# Nanobody mutations against a YdhG-like protein

The target is a YdhG-like domain-containing protein from Bacteroidota.

Target sequence: MAQMSVNDILARYDEKIALLASQLRKFILDELKDIREIPDDSANIIGYGYGTGYKDMICTILLSKKGVKLGFYKGSELPDPNNILIGTGKIHRFAEIKSAPGIADPALKKMLIAAVAAHKKRQA

Starting nanobody, numbered sequentially: QVQLQESGGGLVQAGGSLRLSCAASGTISRILRWGWYRQAPGKEREFVAAILASGTTRYADSVKGRFTISRDNAKNTVYLQMNSLKPEDTAVYYCAVLRESPVTVLVLLYWGQGTQVTVSS

The two are predicted to dock like this:
């Protein structure tokens, strides 16, 4: 019963937000093989990690009435040569996802790859 | 594919009521959300109301207390009861359906053709 599907969470939002978030979801699942999808409907977040704990998280889809963001666990430590990350906290960063072409930006794929590499380094 | 047909629009005086209907046909399984949207001339399309598969309803602030969305599963039809209509409610009203893809994680969005609602003062 904890068992709102990811699509049930997305459907809570306006059609453009739900559609865009589903496209981001497909991109993440296509790029990050065997990653676990961990929906949290109380926080309107879909987590992605190689494990079940907070420290195993690679990235998150963050949903609001204003749009879609891709959050990066310990994003402050990731290389960001194209300045796609925003946020003022000490540890976490996010990228705004404004459109489908934005998902196709190579800078976003490079950031996902960097996040996985950082996670692997933390596990060593 | 889902085909949506709206009906029930028309001309009504301020303070009056209309009931819009949106009948779905085609592949009507896996529907996540029915929505009503509207677009006045020269304005962007805006959200009006939605009903989720769970039965949960949502409304834009501008219509809360005046509009009610409901669904008849036997008829694959969603309704928008519009009471206490105001001239600013004048718009083309569109039905939308958000559906799960059967083969990918994507959601699929379908729109009706729209029905005109005109509220005269």
């Amino acid at each position: 019963m904890a068992q709102m599907s990811v699509n049930d969470i997305l459907a809570r939002y306006d059609e453009k937000i739900a559609l865009l978030a589903s496209q981001l979801r497909k991109f993440i699942l296509d790029e990050l093989k065997d990653i676990r999808e961990i929906p949290d409907d109380s926080a309107n977040i879909i987590g992605y990690g190689y494990g079940t704990g907070y420290k195993d998280m690679i990235c998150t889809i963050l949903l609001s009435k204003k749009g879609v963001k891709l959050g990066f666990y310990k994003g402050s430590e990731l290389p960001d040569p194209n300045n796609i990350l925003i946020g003022t906290g000490k540890i976490h960063r996010f990228a705004e996802i404004k459109s489908a072409p934005g998902i196709a930006d190579p800078a976003l794929k490079k950031m996902l790859i960097a996040a996985v590499a950082a996670h692997k380094k933390r596990q060593a | 594919q889902v085909q949506l047909q709206e009906s029930g629009g028309g001309l009504v005086q301020a303070g009056g009521s209309l009931r819009l209907s949106c009948a779905a046909s085609g592949t009507i399984s896996r529907i996540l959300r029915w929505g009503w949207y509207r677009q006045a001339p020269g304005k962007e399309r805006e959200f009006v109301a939605a009903i989720l598969a769970s039965g949960t309803t949502r409304y834009a602030d501008s219509v809360k207390g005046r509009f009610t969305i409901s669904r008849d599963n036997a008829k694959n039809t969603v309704y928008l009861q519009m009471n206490s209509l105001k001239p600013e409610d004048t718009a083309v009203y569109y039905c939308a359906v958000l559906r799960e893809s059967p083969v990918t994680v994507l959601v699929l969005l379908y729109w009706g053709q729209g029905t005109q609602v005109t509220v005269s003062s």

All structures and binding effects here are computed rather than measured.

## CDR1 and CDR3 along the target's helices

Trial 1. In the binder's CDR3, Thr104 rests against target Lys26, and Leu109 against target Glu15. Could T104I/L109I give the binder a tighter hold?

Prediction: No, a far looser hold, with no reliable bound arrangement. Losing a hydroxyl or shifting a side-chain branch could spoil the fit, but neither mutation is isolated.

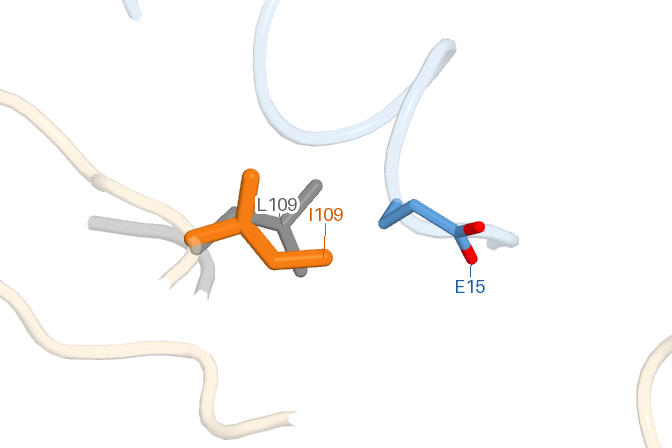
L109I beside target Glu15, with the old side chain gray, the new one orange and target residues blue. Each close-up shows one of several predicted models, with close polar atoms joined by dashes; the discussion ignores those that don't recur across predictions.

Trial 2. The binder's Arg33, in CDR1, hydrogen-bonds to the backbone of target Ala11, Arg12 and Tyr13, touches Ala11 and forms a salt bridge with Asp14. Does R33Y make a stronger binder, a weaker one, or no change?

Prediction: A much weaker binder, whose placement is uncertain. A rigid, neutral ring probably cannot reproduce arginine's hydrogen bonds.

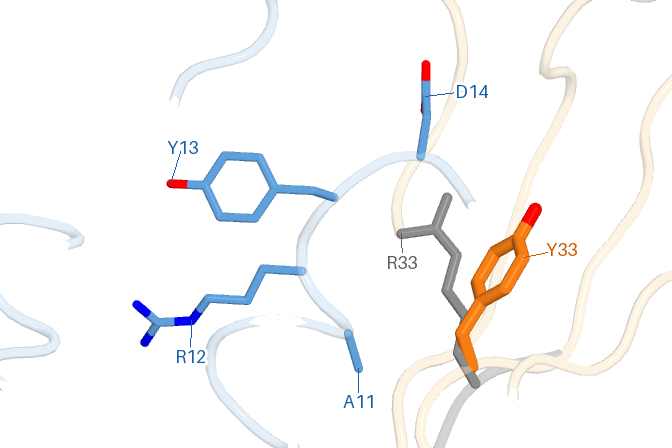
R33Y laid onto the earlier pose, with target Ala11 through Asp14.

Trial 3. Is R33H, which replaces the same backbone-bonding arginine, bad news for binding?

Prediction: Yes, very bad news. No dependable complex emerges, plausibly because histidine is short and mostly uncharged.

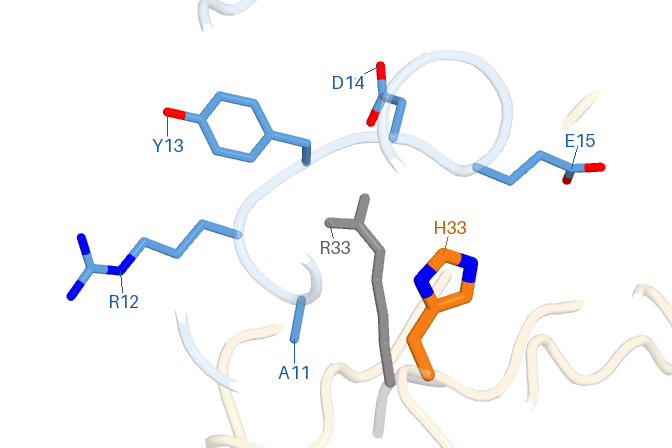
R33H with target Ala11 through Glu15.

Trial 4. In CDR3, Leu98 touches target Ala11, while Leu106 lies against target Ser22, Gln23 and Lys26. Does L98R/L106Y hurt binding?

Prediction: Yes, severely, leaving no trustworthy pose. Burying a charge beside alanine's methyl group may be costly, though the tyrosine could also contribute.

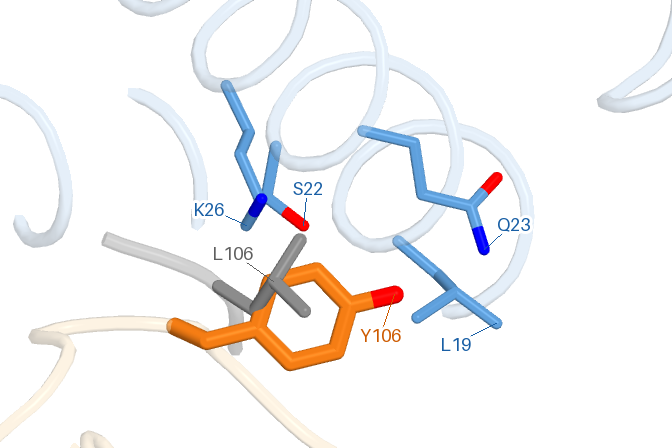
L106Y laid onto the earlier pose, with target Leu19, Ser22, Gln23 and Lys26.

Trial 5. CDR1's Leu32 touches target Asn7. CDR3's Val105 contacts target Arg25, Lys26 and Leu29, and its backbone hydrogen-bonds to Arg25. Is L32G/V105A harmful or helpful to the complex?

Prediction: Very harmful, and the binder cannot be placed reliably. Both mutations remove nonpolar surface, which probably weakens packing, but their shares are unknown.

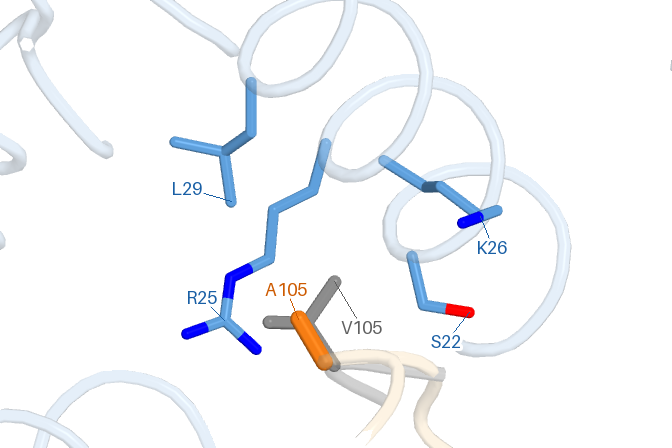
V105A with target Ser22, Arg25, Lys26 and Leu29.

Trial 6. Binder Arg33 holds the target's backbone and Asp14, while binder Leu109 meets Glu15. Does R33K/L109A leave binding unchanged?

Prediction: No, binding goes down. Lys33 keeps the backbone bonds to Ala11 and Tyr13 but loses the Arg12 bond and Asp14 bridge. Ala109 still touches Glu15, yet the binder's framework Tyr37 loses its hydrogen bond to that residue. These losses may outweigh gains such as a salt bridge from binder Glu100 to target Arg25.

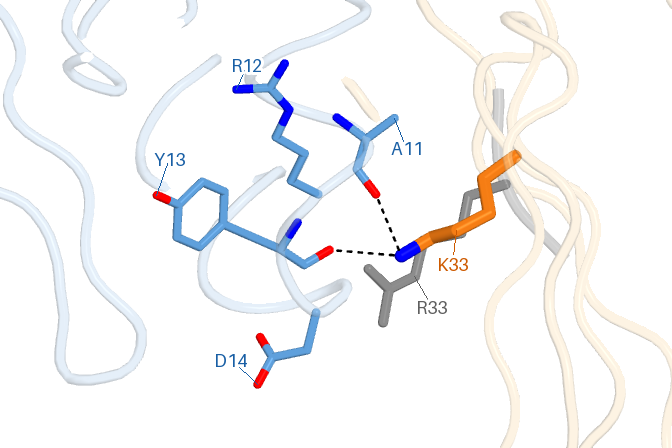
R33K with target Ala11 through Asp14.

Trial 7. Binder Leu106 spans target Ser22, Gln23 and Lys26. Could L106Y alone tighten the hold?

Prediction: No, the hold loosens. Tyr106 keeps Gln23 and Lys26 but loses Ser22, and framework Trp111 parts from target Glu15. The ring may fit this helix less well than leucine. The drop is milder than in trial 4, suggesting that L98R adds damage there.

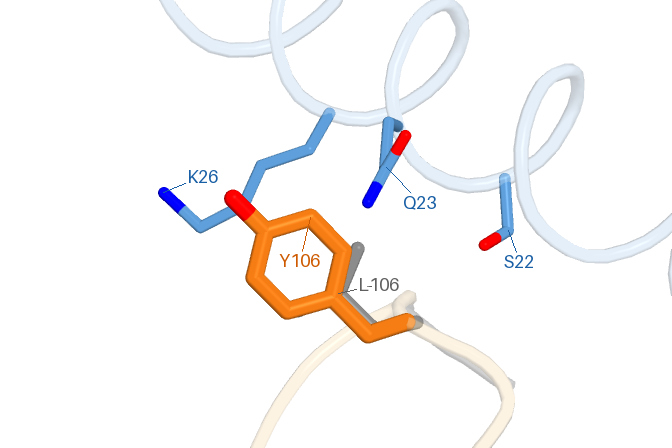
L106Y with target Ser22, Gln23 and Lys26.

## Around the target's Asn7 to Glu15 stretch

Trial 8. In CDR2, Arg58 leans on target Arg12 and hydrogen-bonds to its backbone, bringing two positive charges close. Where does R58Y belong: stronger binder, weaker binder, or no change?

Prediction: Stronger binder. Tyr58 only grazes Arg12, and binder Arg33 loses its bond to that residue's backbone, so relief of charge repulsion is the likely benefit. This variant replaces the starting design as the reference.

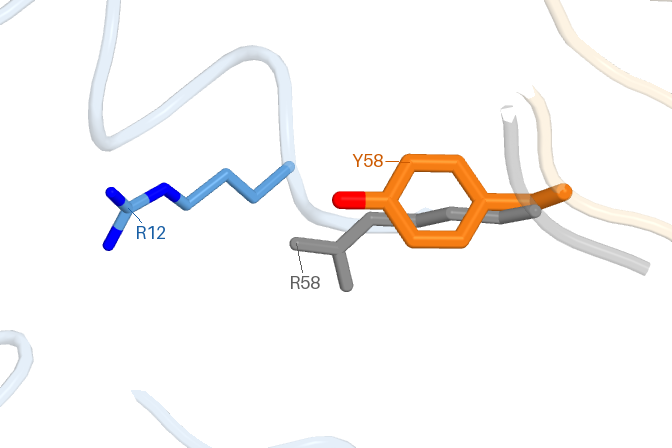
R58Y beside target Arg12.

Trial 9. In the reference, CDR1's Arg30 forms a salt bridge with target Asp8. Is R30N bad news for binding?

Prediction: Yes, very bad news, with no convincing bound structure. Short, neutral asparagine cannot supply the charge pair, which appears to help anchor the loop.

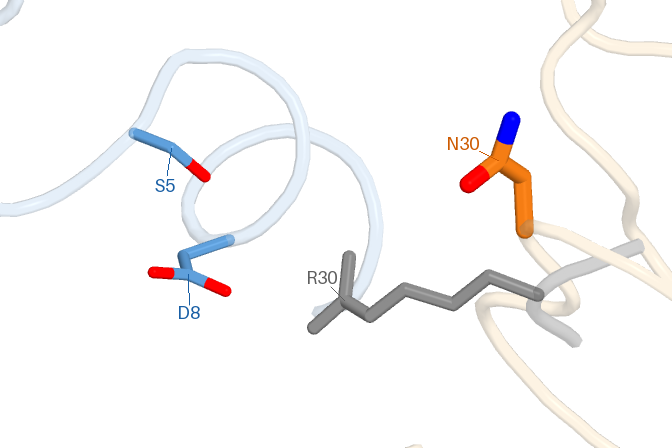
R30N with target Ser5 and Asp8.

Trial 10. Binder Arg33 now bonds to the backbone of target Ala11 and Tyr13 and pairs with Glu15. CDR3's Glu100 touches and hydrogen-bonds to target Asn7. Does R33D/E100R hurt binding?

Prediction: Yes, badly, and the docking becomes uncertain. Aspartate would face backbone carbonyls and acidic side chains, while arginine cannot accept a hydrogen bond as glutamate does. Either reversal could be responsible.

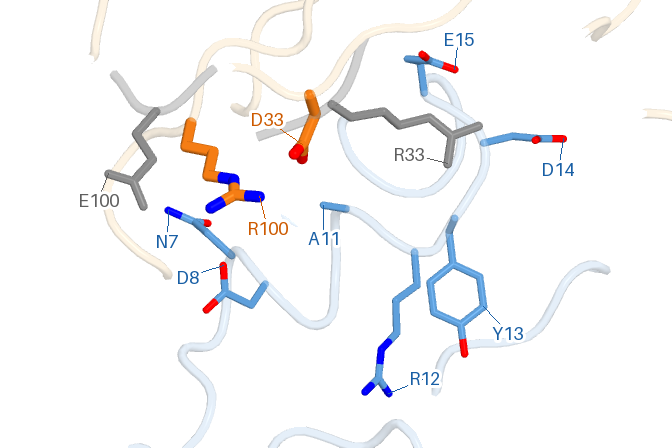
R33D/E100R laid onto the earlier pose, with target Asn7, Asp8 and Ala11 through Glu15.

Trial 11. Binder Leu32 touches target Asn7. CDR3's Val107 sits against target Leu19 and Ser22, its backbone bonding to Ser22. Is L32Y/V107K harmful or helpful?

Prediction: Very harmful, with no credible pose to inspect. A charge in valine's snug site or a crowded ring at position 32 could explain it.

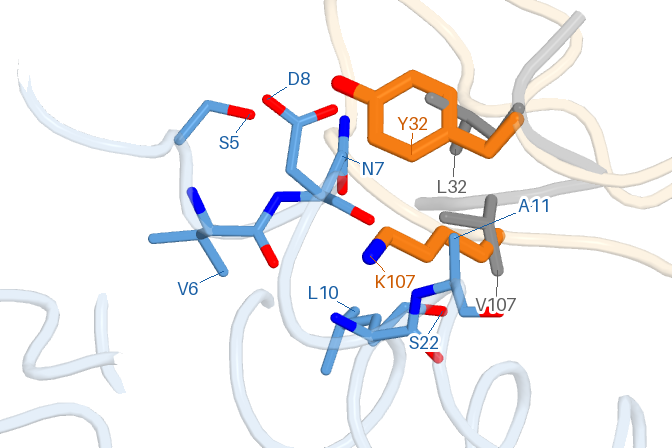
L32Y/V107K laid onto the earlier pose, with target residues including Asn7, Leu10, Ala11 and Ser22.

Trial 12. Binder Arg33 still engages target Glu15 and the backbone of Ala11 and Tyr13. Does R33K alone leave binding unchanged?

Prediction: No, binding goes up, and R33K joins R58Y in the reference. Lys33 keeps both backbone bonds, though not the Glu15 bridge in this model. Binder Leu98 gains contact with Ala11, and Leu109 with target Leu19. Unlike tyrosine or histidine, lysine preserves a flexible positive donor, and its smaller tip may let neighbors settle closer. This casts suspicion on L109A in trial 6, although that variant also lacks R58Y.

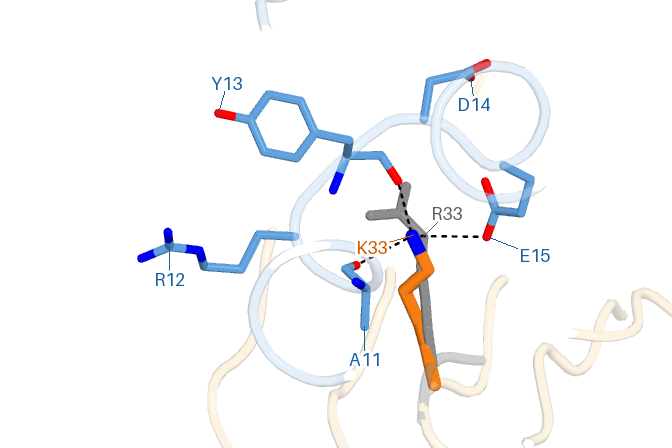
R33K with target Ala11 through Glu15.

Trial 13. CDR2's Leu52 touches target Ala11. Could L52F give a tighter hold?

Prediction: No, a looser hold. Phe52 reaches both Ala11 and Arg12, and binder Leu32 also gains Ala11, so the contacts do not explain the decline.

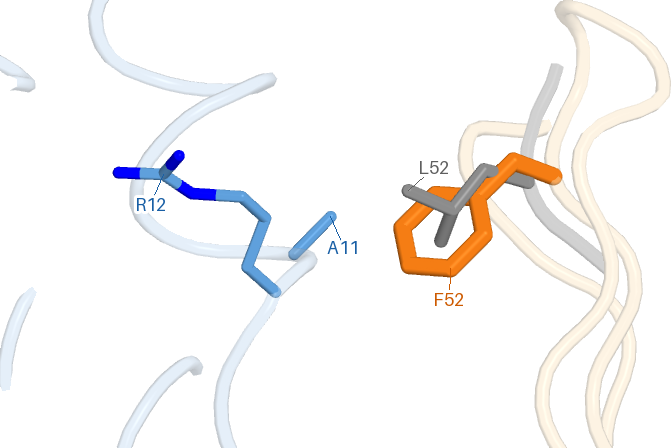
L52F with target Ala11 and Arg12.

## The CDR3 tip and its flank

Trial 14. Binder Val103 has no lasting target contact, while Thr104 rests on target Lys26. Does V103T/T104G make a stronger binder, a weaker one, or no change?

Prediction: A stronger binder, and both mutations enter the reference. The Gly104 backbone hydrogen-bonds to target Asn7 and Arg25. Glycine's flexibility may allow a closer approach, and threonine may suit an exposed position, but neither is tested alone.

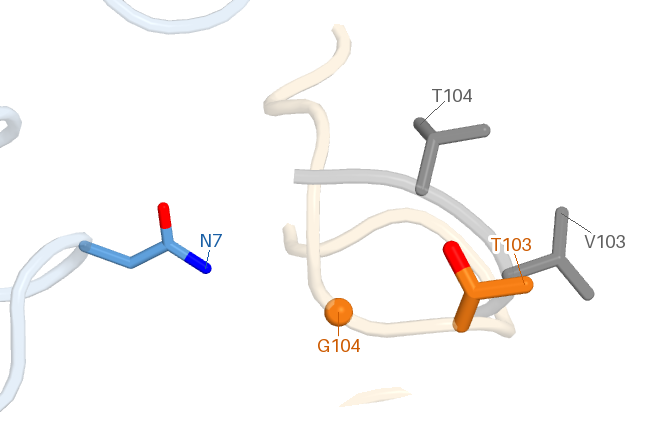
V103T/T104G near target Asn7, with the old binder laid onto the new pose.

Trial 15. Binder Val107 now contacts target Asn7, Ala18, Leu19 and Ser22, with a backbone bond to Ser22. Is V107L bad news for binding?

Prediction: No, neither good nor bad, so the reference stays. Leu107 keeps Ala18 and the Ser22 bond, trading Asn7 and Leu19 for target Leu10. Elsewhere, binder Arg30 loses its Asp8 bridge and Leu106 its Ser22 contact. The new packing may offset these losses, and the bridge alone may not explain trial 9.

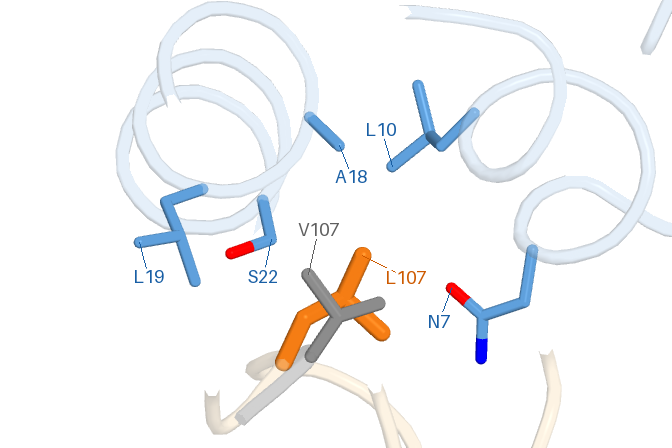
V107L with target Asn7, Leu10, Ala18, Leu19 and Ser22.

## The whole interface

The best design carries R33K/R58Y/V103T/T104G and is predicted to bind far better than the start.

Final sequence: QVQLQESGGGLVQAGGSLRLSCAASGTISRILKWGWYRQAPGKEREFVAAILASGTTYYADSVKGRFTISRDNAKNTVYLQMNSLKPEDTAVYYCAVLRESPTGVLVLLYWGQGTQVTVSS

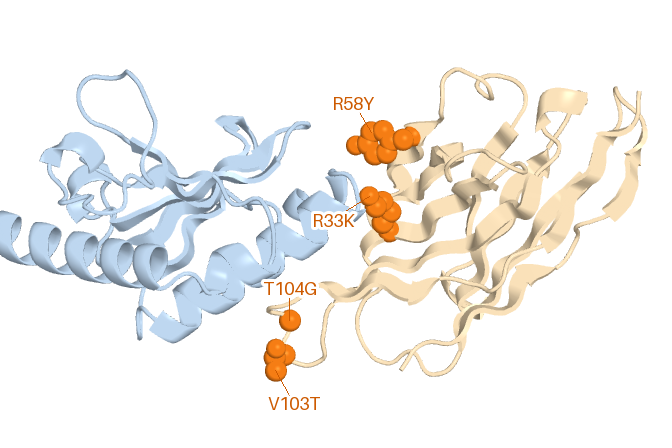
The final complex, with the target pale blue, the binder pale orange and side chains that differ from the start as orange spheres.

The predictions favor positive side chains in the binder's CDR1: Arg30 facing target Asp8, and Lys33 bonding to the Ala11 and Tyr13 backbone and, in the final model, pairing with Glu15. Near target Arg12, neutral Tyr58 is preferred to arginine. Binder Tyr37 and Glu100 supply hydrogen bonds to Glu15 and Asn7, respectively.

Aliphatic binder residues carry much of the modelled packing: Leu32 on Asn7, Leu52 and Leu98 on Ala11, and Val105, Leu106, Val107 and Leu109 along the target's Glu15 to Leu29 stretch. Position 107 also tolerates leucine. The favored CDR3 tip pairs Thr103 with Gly104, and the loop bonds through its backbone at 104, 105 and 107.

The predictions argue against the rings tried at 33, 52 and 106, and against asparagine at 30. On evidence from paired mutations only, they also caution against reversing charges at 33 and 100, adding charge at 98 or 107, trimming nonpolar contacts, and placing isoleucine at both 104 and 109.